The site on 6-carboxy-5,6,7,8-tetrahydropterin synthase from Nosocomiicoccus posed a mixed chemical problem. Its helices and loops placed phenylalanines and a valine among acidic residues, asparagines and a lysine. A binder had to cover nonpolar surface without stripping water from nearby polar groups and leaving them unpaired.

Target sequence: MFYNYEITKEFHFSASHQLDYLPEGHQCKRLHGHNYIVKVTLGSDELNDDGFVTDFGLLKPIKVFIDENLNHRHLNDVFDFKTTSENIAKFFYEKIKNELNMDNVVEVAVSETPKTSARYRELR

Starting nanobody (VHH): QVQLQESGGGLVQPGGSLRLSCAASGFELDFYSMSWVRQAPGEGREWVSAIRSSTGTTYYADSVKGRFTIARDNVKNTLYLLMDSLKSDDTAVYYCARNQYGSIGIDSIDIWGQGTQVTVSS

Predicted structure:
Amino acid sequence: MFYNYEITKEFHFSASHQLDYLPEGHQCKRLHGHNYIVKVTLGSDELNDDGFVTDFGLLKPIKVFIDENLNHRHLNDVFDFKTTSENIAKFFYEKIKNELNMDNVVEVAVSETPKTSARYRELR
Amino acid sequence: QVQLQESGGGLVQPGGSLRLSCAASGFELDFYSMSWVRQAPGEGREWVSAIRSSTGTTYYADSVKGRFTIARDNVKNTLYLLMDSLKSDDTAVYYCARNQYGSIGIDSIDIWGQGTQVTVSS
Repeated sequence: MFYNYEITKEFHFSASHQLDYLPEGHQCKRLHGHNYIVKVTLGSDELNDDGFVTDFGLLKPIKVFIDENLNHRHLNDVFDFKTTSENIAKFFYEKIKNELNMDNVVEVAVSETPKTSARYRELR
Repeated sequence: QVQLQESGGGLVQPGGSLRLSCAASGFELDFYSMSWVRQAPGEGREWVSAIRSSTGTTYYADSVKGRFTIARDNVKNTLYLLMDSLKSDDTAVYYCARNQYGSIGIDSIDIWGQGTQVTVSS
């Protein structure tokens, strides 16, 4: 079930990581890096008086978090979870919904390349 | 809204045992390192134990090593502190705490619970 209106904001960062728990020989077990794209989708059934779903400026704490903690960093030093795109998507979703109190977050998508994407959402 | 809620404190005799629980809401417990910290009357806060999410590695202050066990249940999103062989020196308010990214030290805690009182008295 979708909202009548949805908007999306992209955030970008470059970071390295490795998935140490994977079997020997797996490419992702080795240290490697990605140019990550984080897409945050917010929704509403009605627009506010100014004609918006919400002000994108409310996502500024996400940009600040990324710039201070993720960009040009090694993700294994920052995150205490397996740093798959799926988990990173869930991490950002929960941060936006529960720490920024944005109940209208629909989905977070995380891409490690332009060709692939992992998405997290909760059922409406 | 993120929240930590402790329970399980109480009055116990020396040599006794207690299990403290800390229910987490608003975040995945297994995405973060988590700590227990205590504060005795008139004293500063003392770090007690931590668990790293990524490795499952547990850490203990020397004063509780061998007597306390930190554990978690990711299905219930709950952190535990099992306290055995309790001494009067263990009397304190015990806080559940979430550590900021990549750290287990008391300086890296960003979310605190309300605390639960443990009293060890003969």

Residues are numbered sequentially along each chain, not by an antibody scheme. All structures were computed, and each outcome came from comparing modelled interfaces rather than from measurement. Each variant was built on and judged against the reference, meaning the best design up to that point.

## Variant 1: F31L

The swap F31L, in CDR1, was predicted to impair binding and was not kept. In the starting design, the binder's F31 lay against the target's F81, N87, K90 and F91. Leucine remains hydrophobic but lacks a flat ring, so it may have fitted this partly aromatic patch less well. The variant could not be placed reliably on the target, which left that explanation uncertain.

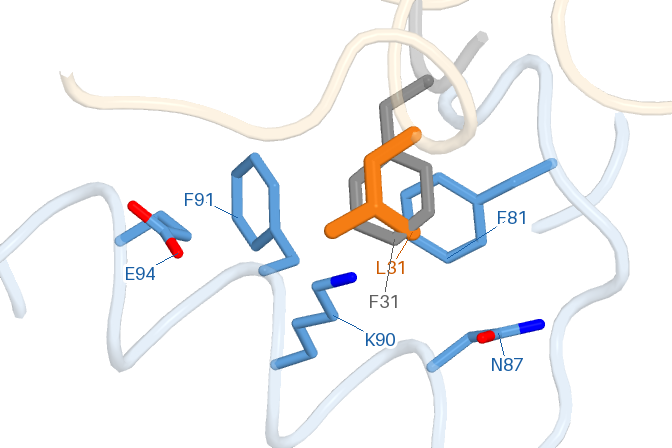
F31L is shown near target F81, N87, K90, F91 and E94, with the old side chain in gray, the new one in orange and the target's residues in blue. These views use one predicted model apiece and draw its polar contacts as dashes; only those that persist from model to model count as bonds in the text.

## Variant 2: E28K

Reversing a CDR1 charge with E28K brought a predicted loss, so the reference stood. The binder's E28 had formed a salt bridge with target K90 and a backbone hydrogen bond to target E94, whose negative charge lay close to its own. Lysine could have relieved that repulsion only to create another with K90, although no dependable complex emerged to show this.

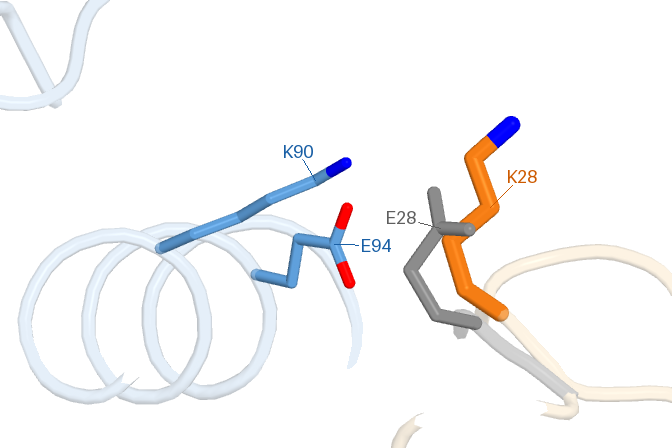
The E28K swap is shown beside target K90 and E94.

## Variant 3: R98N

Predicted binding was reduced by R98N, at the base of CDR3, and the swap was dropped. The binder's arginine had formed a salt bridge with target E99. Asparagine is neutral and much shorter, so it probably could not replace that pairing. How the variant sat on the target remained unclear.

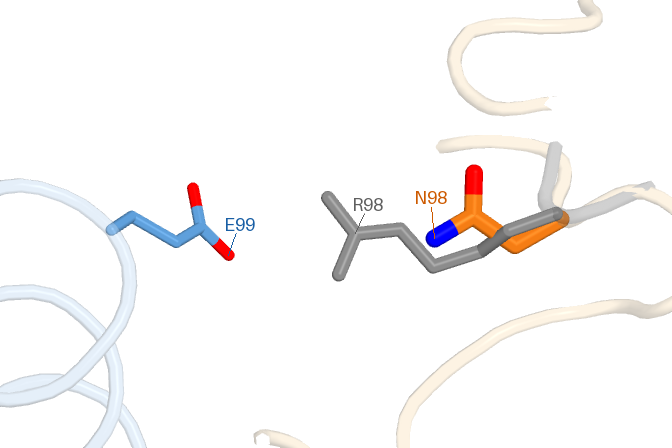
R98N is shown with target E99, the variant overlaid on the reference pose.

## Variant 4: G26S

The modelled interaction got weaker with G26S, and glycine stayed. This residue, at the start of the binder's CDR1, had hydrogen-bonded through its backbone to target N98. Serine has the same backbone groups, but its side chain may have crowded the contact or disfavored a conformation open to glycine. The variant's structure was too uncertain to distinguish these possibilities.

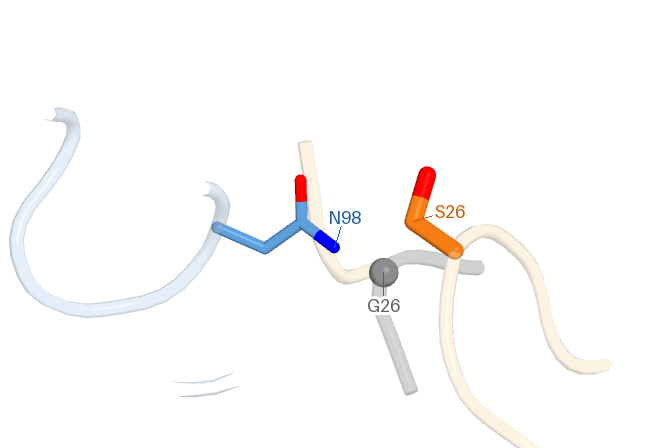
The G26S swap is shown next to target N98.

## Variant 5: G102A

G102A, in CDR3, was predicted to improve binding, and this variant became the reference. Both glycine and alanine made a backbone-to-backbone hydrogen bond with target V78, so the contacts did not explain the gain. One possibility is that alanine, being less flexible, helped hold the loop in a shape that already suited the target.

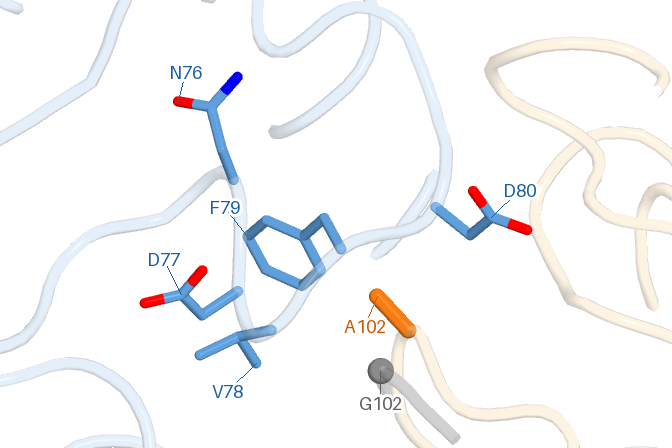
G102A is shown along the target stretch from N76 to D80.

## Variant 6: F31D

F31D produced a large predicted loss and was discarded. The swap replaced the CDR1 ring that had touched target F81, N87, K90 and F91 with a short, charged side chain. Aspartate might in principle pair with K90, but burying a carboxylate beside phenylalanines is costly, and target D80 was also nearby. No trustworthy binding mode was found to test this reading.

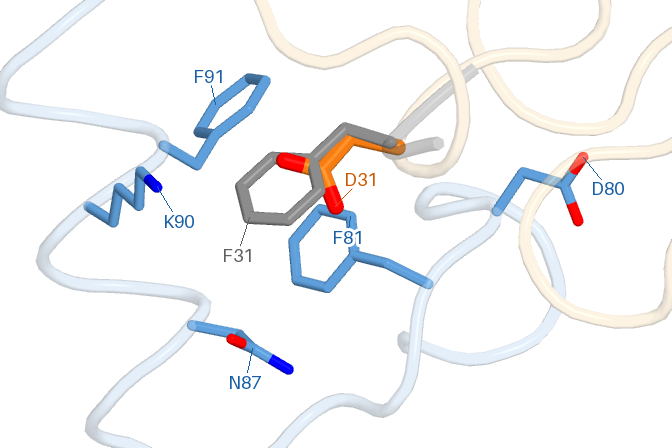
F31D, overlaid on the reference pose, is shown among target D80, F81, N87, K90 and F91.

## Variant 7: F31W

Enlarging the same CDR1 residue with F31W was predicted to be very harmful, and the reference kept phenylalanine. The modelling did not settle on a convincing complex. Tryptophan's fused rings may have been too bulky for the space bounded by target F81, N87, K90 and F91, which suggested that aromatic character alone was not enough.

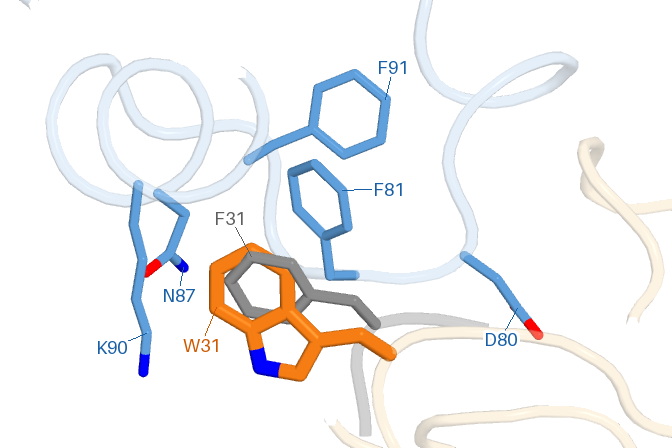
The F31W swap is shown with target D80, F81, N87, K90 and F91.

## Variant 8: R98Y

With R98Y in CDR3, predicted binding was sharply reduced, so arginine was retained. Tyrosine reaches farther than asparagine, but it likewise lacks the charge for a salt bridge with target E99. Its rigid ring may also have been hard to accommodate. Although this variant's placement was unreliable, both swaps at this position pointed to a need for a long, positive side chain.

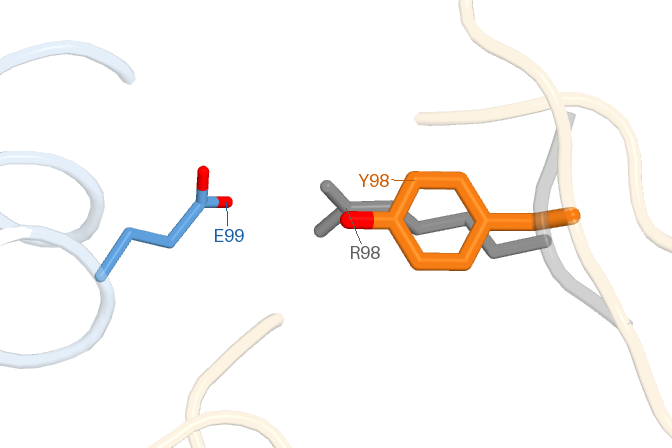
R98Y is shown near target E99, with the variant superimposed on the reference pose.

## Variant 9: F31N

The CDR1 swap F31N made the modelled interaction much weaker and was set aside. No clear arrangement on the target was obtained. Because asparagine is neutral, charge alone was unlikely to explain the earlier aspartate result. More plausibly, both residues were too small and polar to cover target F81 and F91 as the ring had.

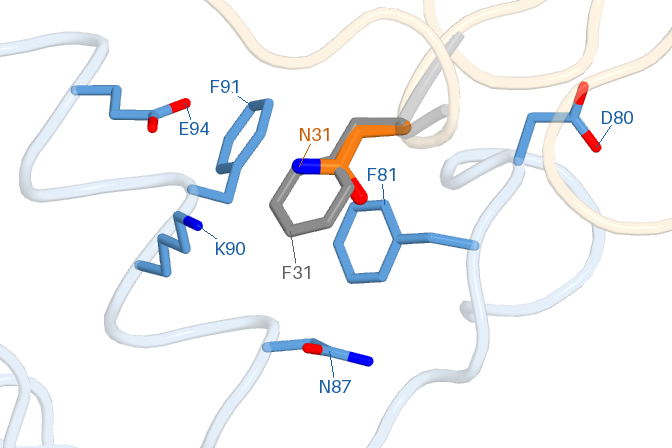
F31N, laid onto the reference pose, is shown with target D80, F81, N87, K90, F91 and E94.

## Variant 10: E28S

E28S gave a predicted gain and joined G102A in the reference. This CDR1 position gave up its packing and salt bridge with target K90, kept its backbone hydrogen bond to target E94, and added a side-chain hydrogen bond to that glutamate. The binder's F31 also came into contact with E94.

Replacing a repelling carboxylate with a hydroxyl apparently outweighed the lost salt bridge. Taken with E28K, this suggested that a residue lying near both K90 and E94 did better uncharged, since either charge would repel one of them.

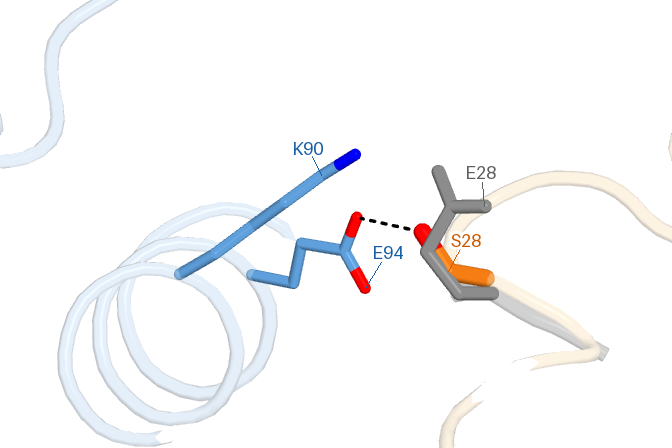
The E28S swap is shown with target K90 and E94.

## Variant 11: S53H

S53H, in CDR2, was predicted to impair binding severely and was not carried forward. Histidine kept the backbone hydrogen bond and packing with target D80 and also reached target F81. However, the bond from the serine hydroxyl to the D80 backbone disappeared. The binder's neighboring S54 also lost its backbone-to-backbone bond with D80 and its contact with F81. The larger side chain seemed to gain its own contact by disturbing the fit of the loop.

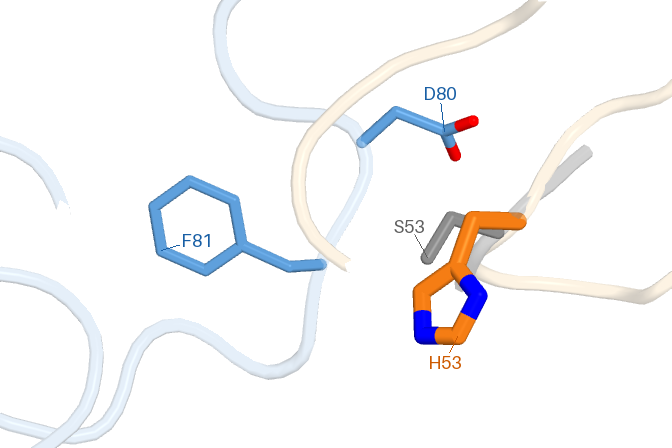
S53H is shown beside target D80 and F81.

## Variant 12: F31L with E28S and G102A

On the reference now carrying E28S and G102A, F31L left predicted binding essentially unchanged, and phenylalanine was kept. Leucine still rested against target F81, K90 and F91, though it no longer reached N87 or E94. Covering the hydrophobic center of the patch appeared sufficient here. The same swap had been predicted to be harmful in the starting design, so the intervening changes may have made the interface more tolerant.

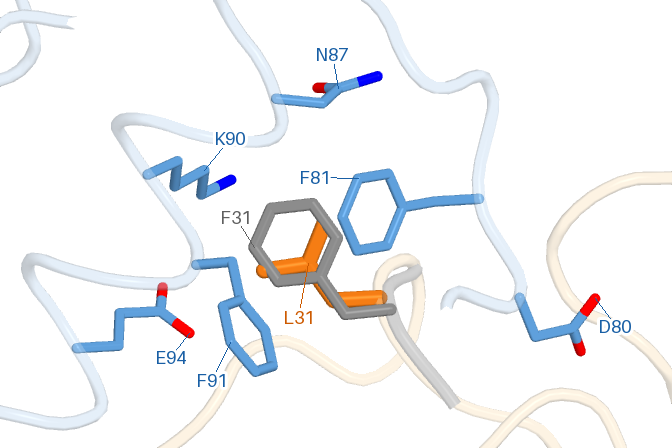
F31L is shown amid target D80, F81, N87, K90, F91 and E94.

## Variant 13: Y32I

A large predicted loss followed Y32I, leaving the reference as it was. The binder's Y32, in CDR1, had leaned against target F91. Isoleucine is shorter and branches close to the backbone, so it may have failed to reproduce that aromatic contact or to support the loop's shape. Its own contacts could not be established with confidence.

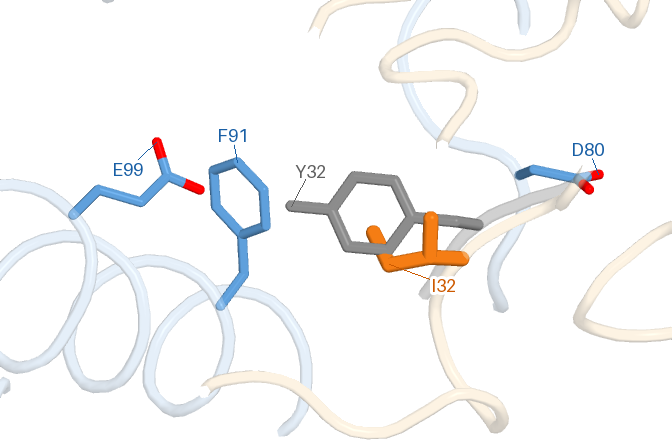
The Y32I swap is shown with target D80, F91 and E99.

## Variant 14: Y101F

Removing a CDR3 hydroxyl with Y101F was predicted to be helpful, and the swap entered the reference. In the preceding reference, the tyrosine had hydrogen-bonded to target N69 and touched both N69 and V78. Phenylalanine lost the hydrogen bond, preserved the packing and also met target F65. A fully nonpolar ring probably suited the surface formed by F65 and V78 well enough to repay the missing bond.

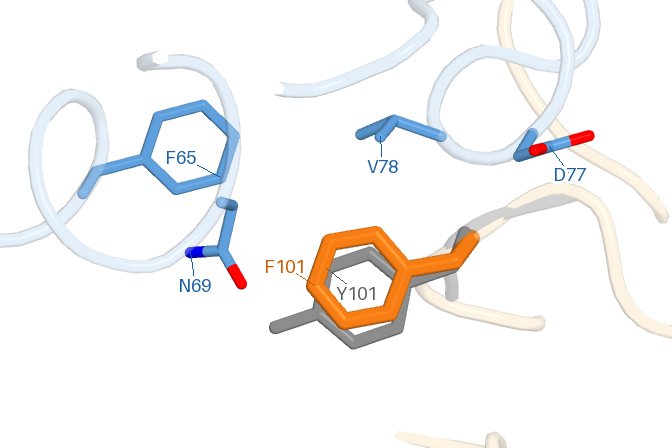
Y101F is shown among target F65, N69, D77 and V78.

## Variant 15: S33I

The modelled interaction got stronger with S33I, in CDR1, and this swap was also adopted. Serine had hydrogen-bonded to target D80 through both backbone and side chain, whereas isoleucine simply lay against it. The binder's S53 also lost its bond to the D80 backbone, and its S54 lost contact with target F81.

These contacts did not readily explain the gain, though isoleucine may have filled the space better. Unlike S53H, this swap preserved the backbone-to-backbone bond between S54 and D80, which hinted that this bond mattered more than the contacts both variants lost.

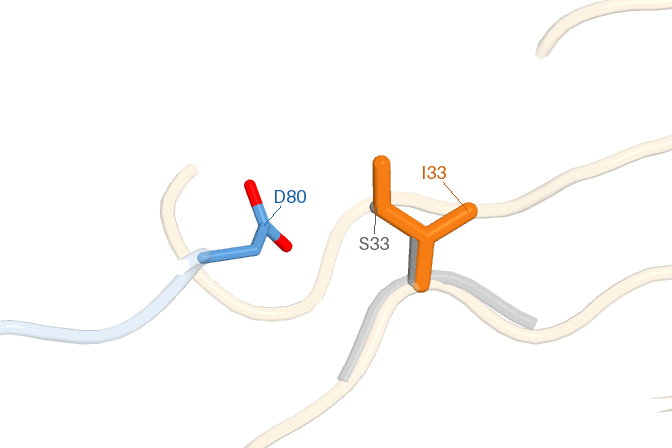
The S33I swap is shown against target D80.

## The best design and what the predictions favored

The best design combined E28S, S33I, Y101F and G102A, and its predicted binding was greatly improved over the start.

Final sequence: QVQLQESGGGLVQPGGSLRLSCAASGFSLDFYIMSWVRQAPGEGREWVSAIRSSTGTTYYADSVKGRFTIARDNVKNTLYLLMDSLKSDDTAVYYCARNQFASIGIDSIDIWGQGTQVTVSS

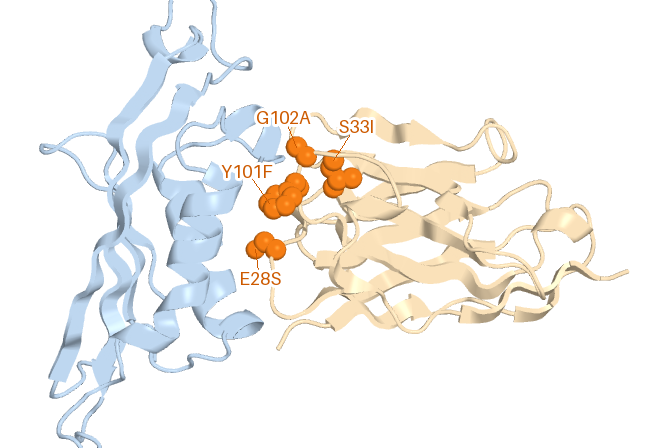
The whole final complex is shown with the target in pale blue, the binder in pale orange and the side chains that differ from the start as orange spheres.

On the target's nonpolar surface, the predictions favored well-fitted rings: the binder's F31 against target F81 and F91, its Y32 against F91, and its F101 against F65 and V78. Leucine was an adequate substitute at position 31 only in a later background. Alanine was preferred to glycine at binder position 102, and isoleucine to serine at 33, for reasons the contacts left open.

Among polar contacts, the models favored a charge where it had a clear partner, as the binder's R98 had in target E99, and a small neutral hydrogen-bonding residue at binder position 28, near the opposite charges of target K90 and E94. CDR2 held target D80 through hydrogen bonds from S53 and S54 and a salt bridge from R52, although R52 and S54 were never varied.

Within the binder, the predictions argued against polar or oversized residues at 31, either charge at 28, and giving up the ring at 32 or the arginine at 98. They also favored leaving G26 and S53 small, where the binder's backbone itself bonded to the target.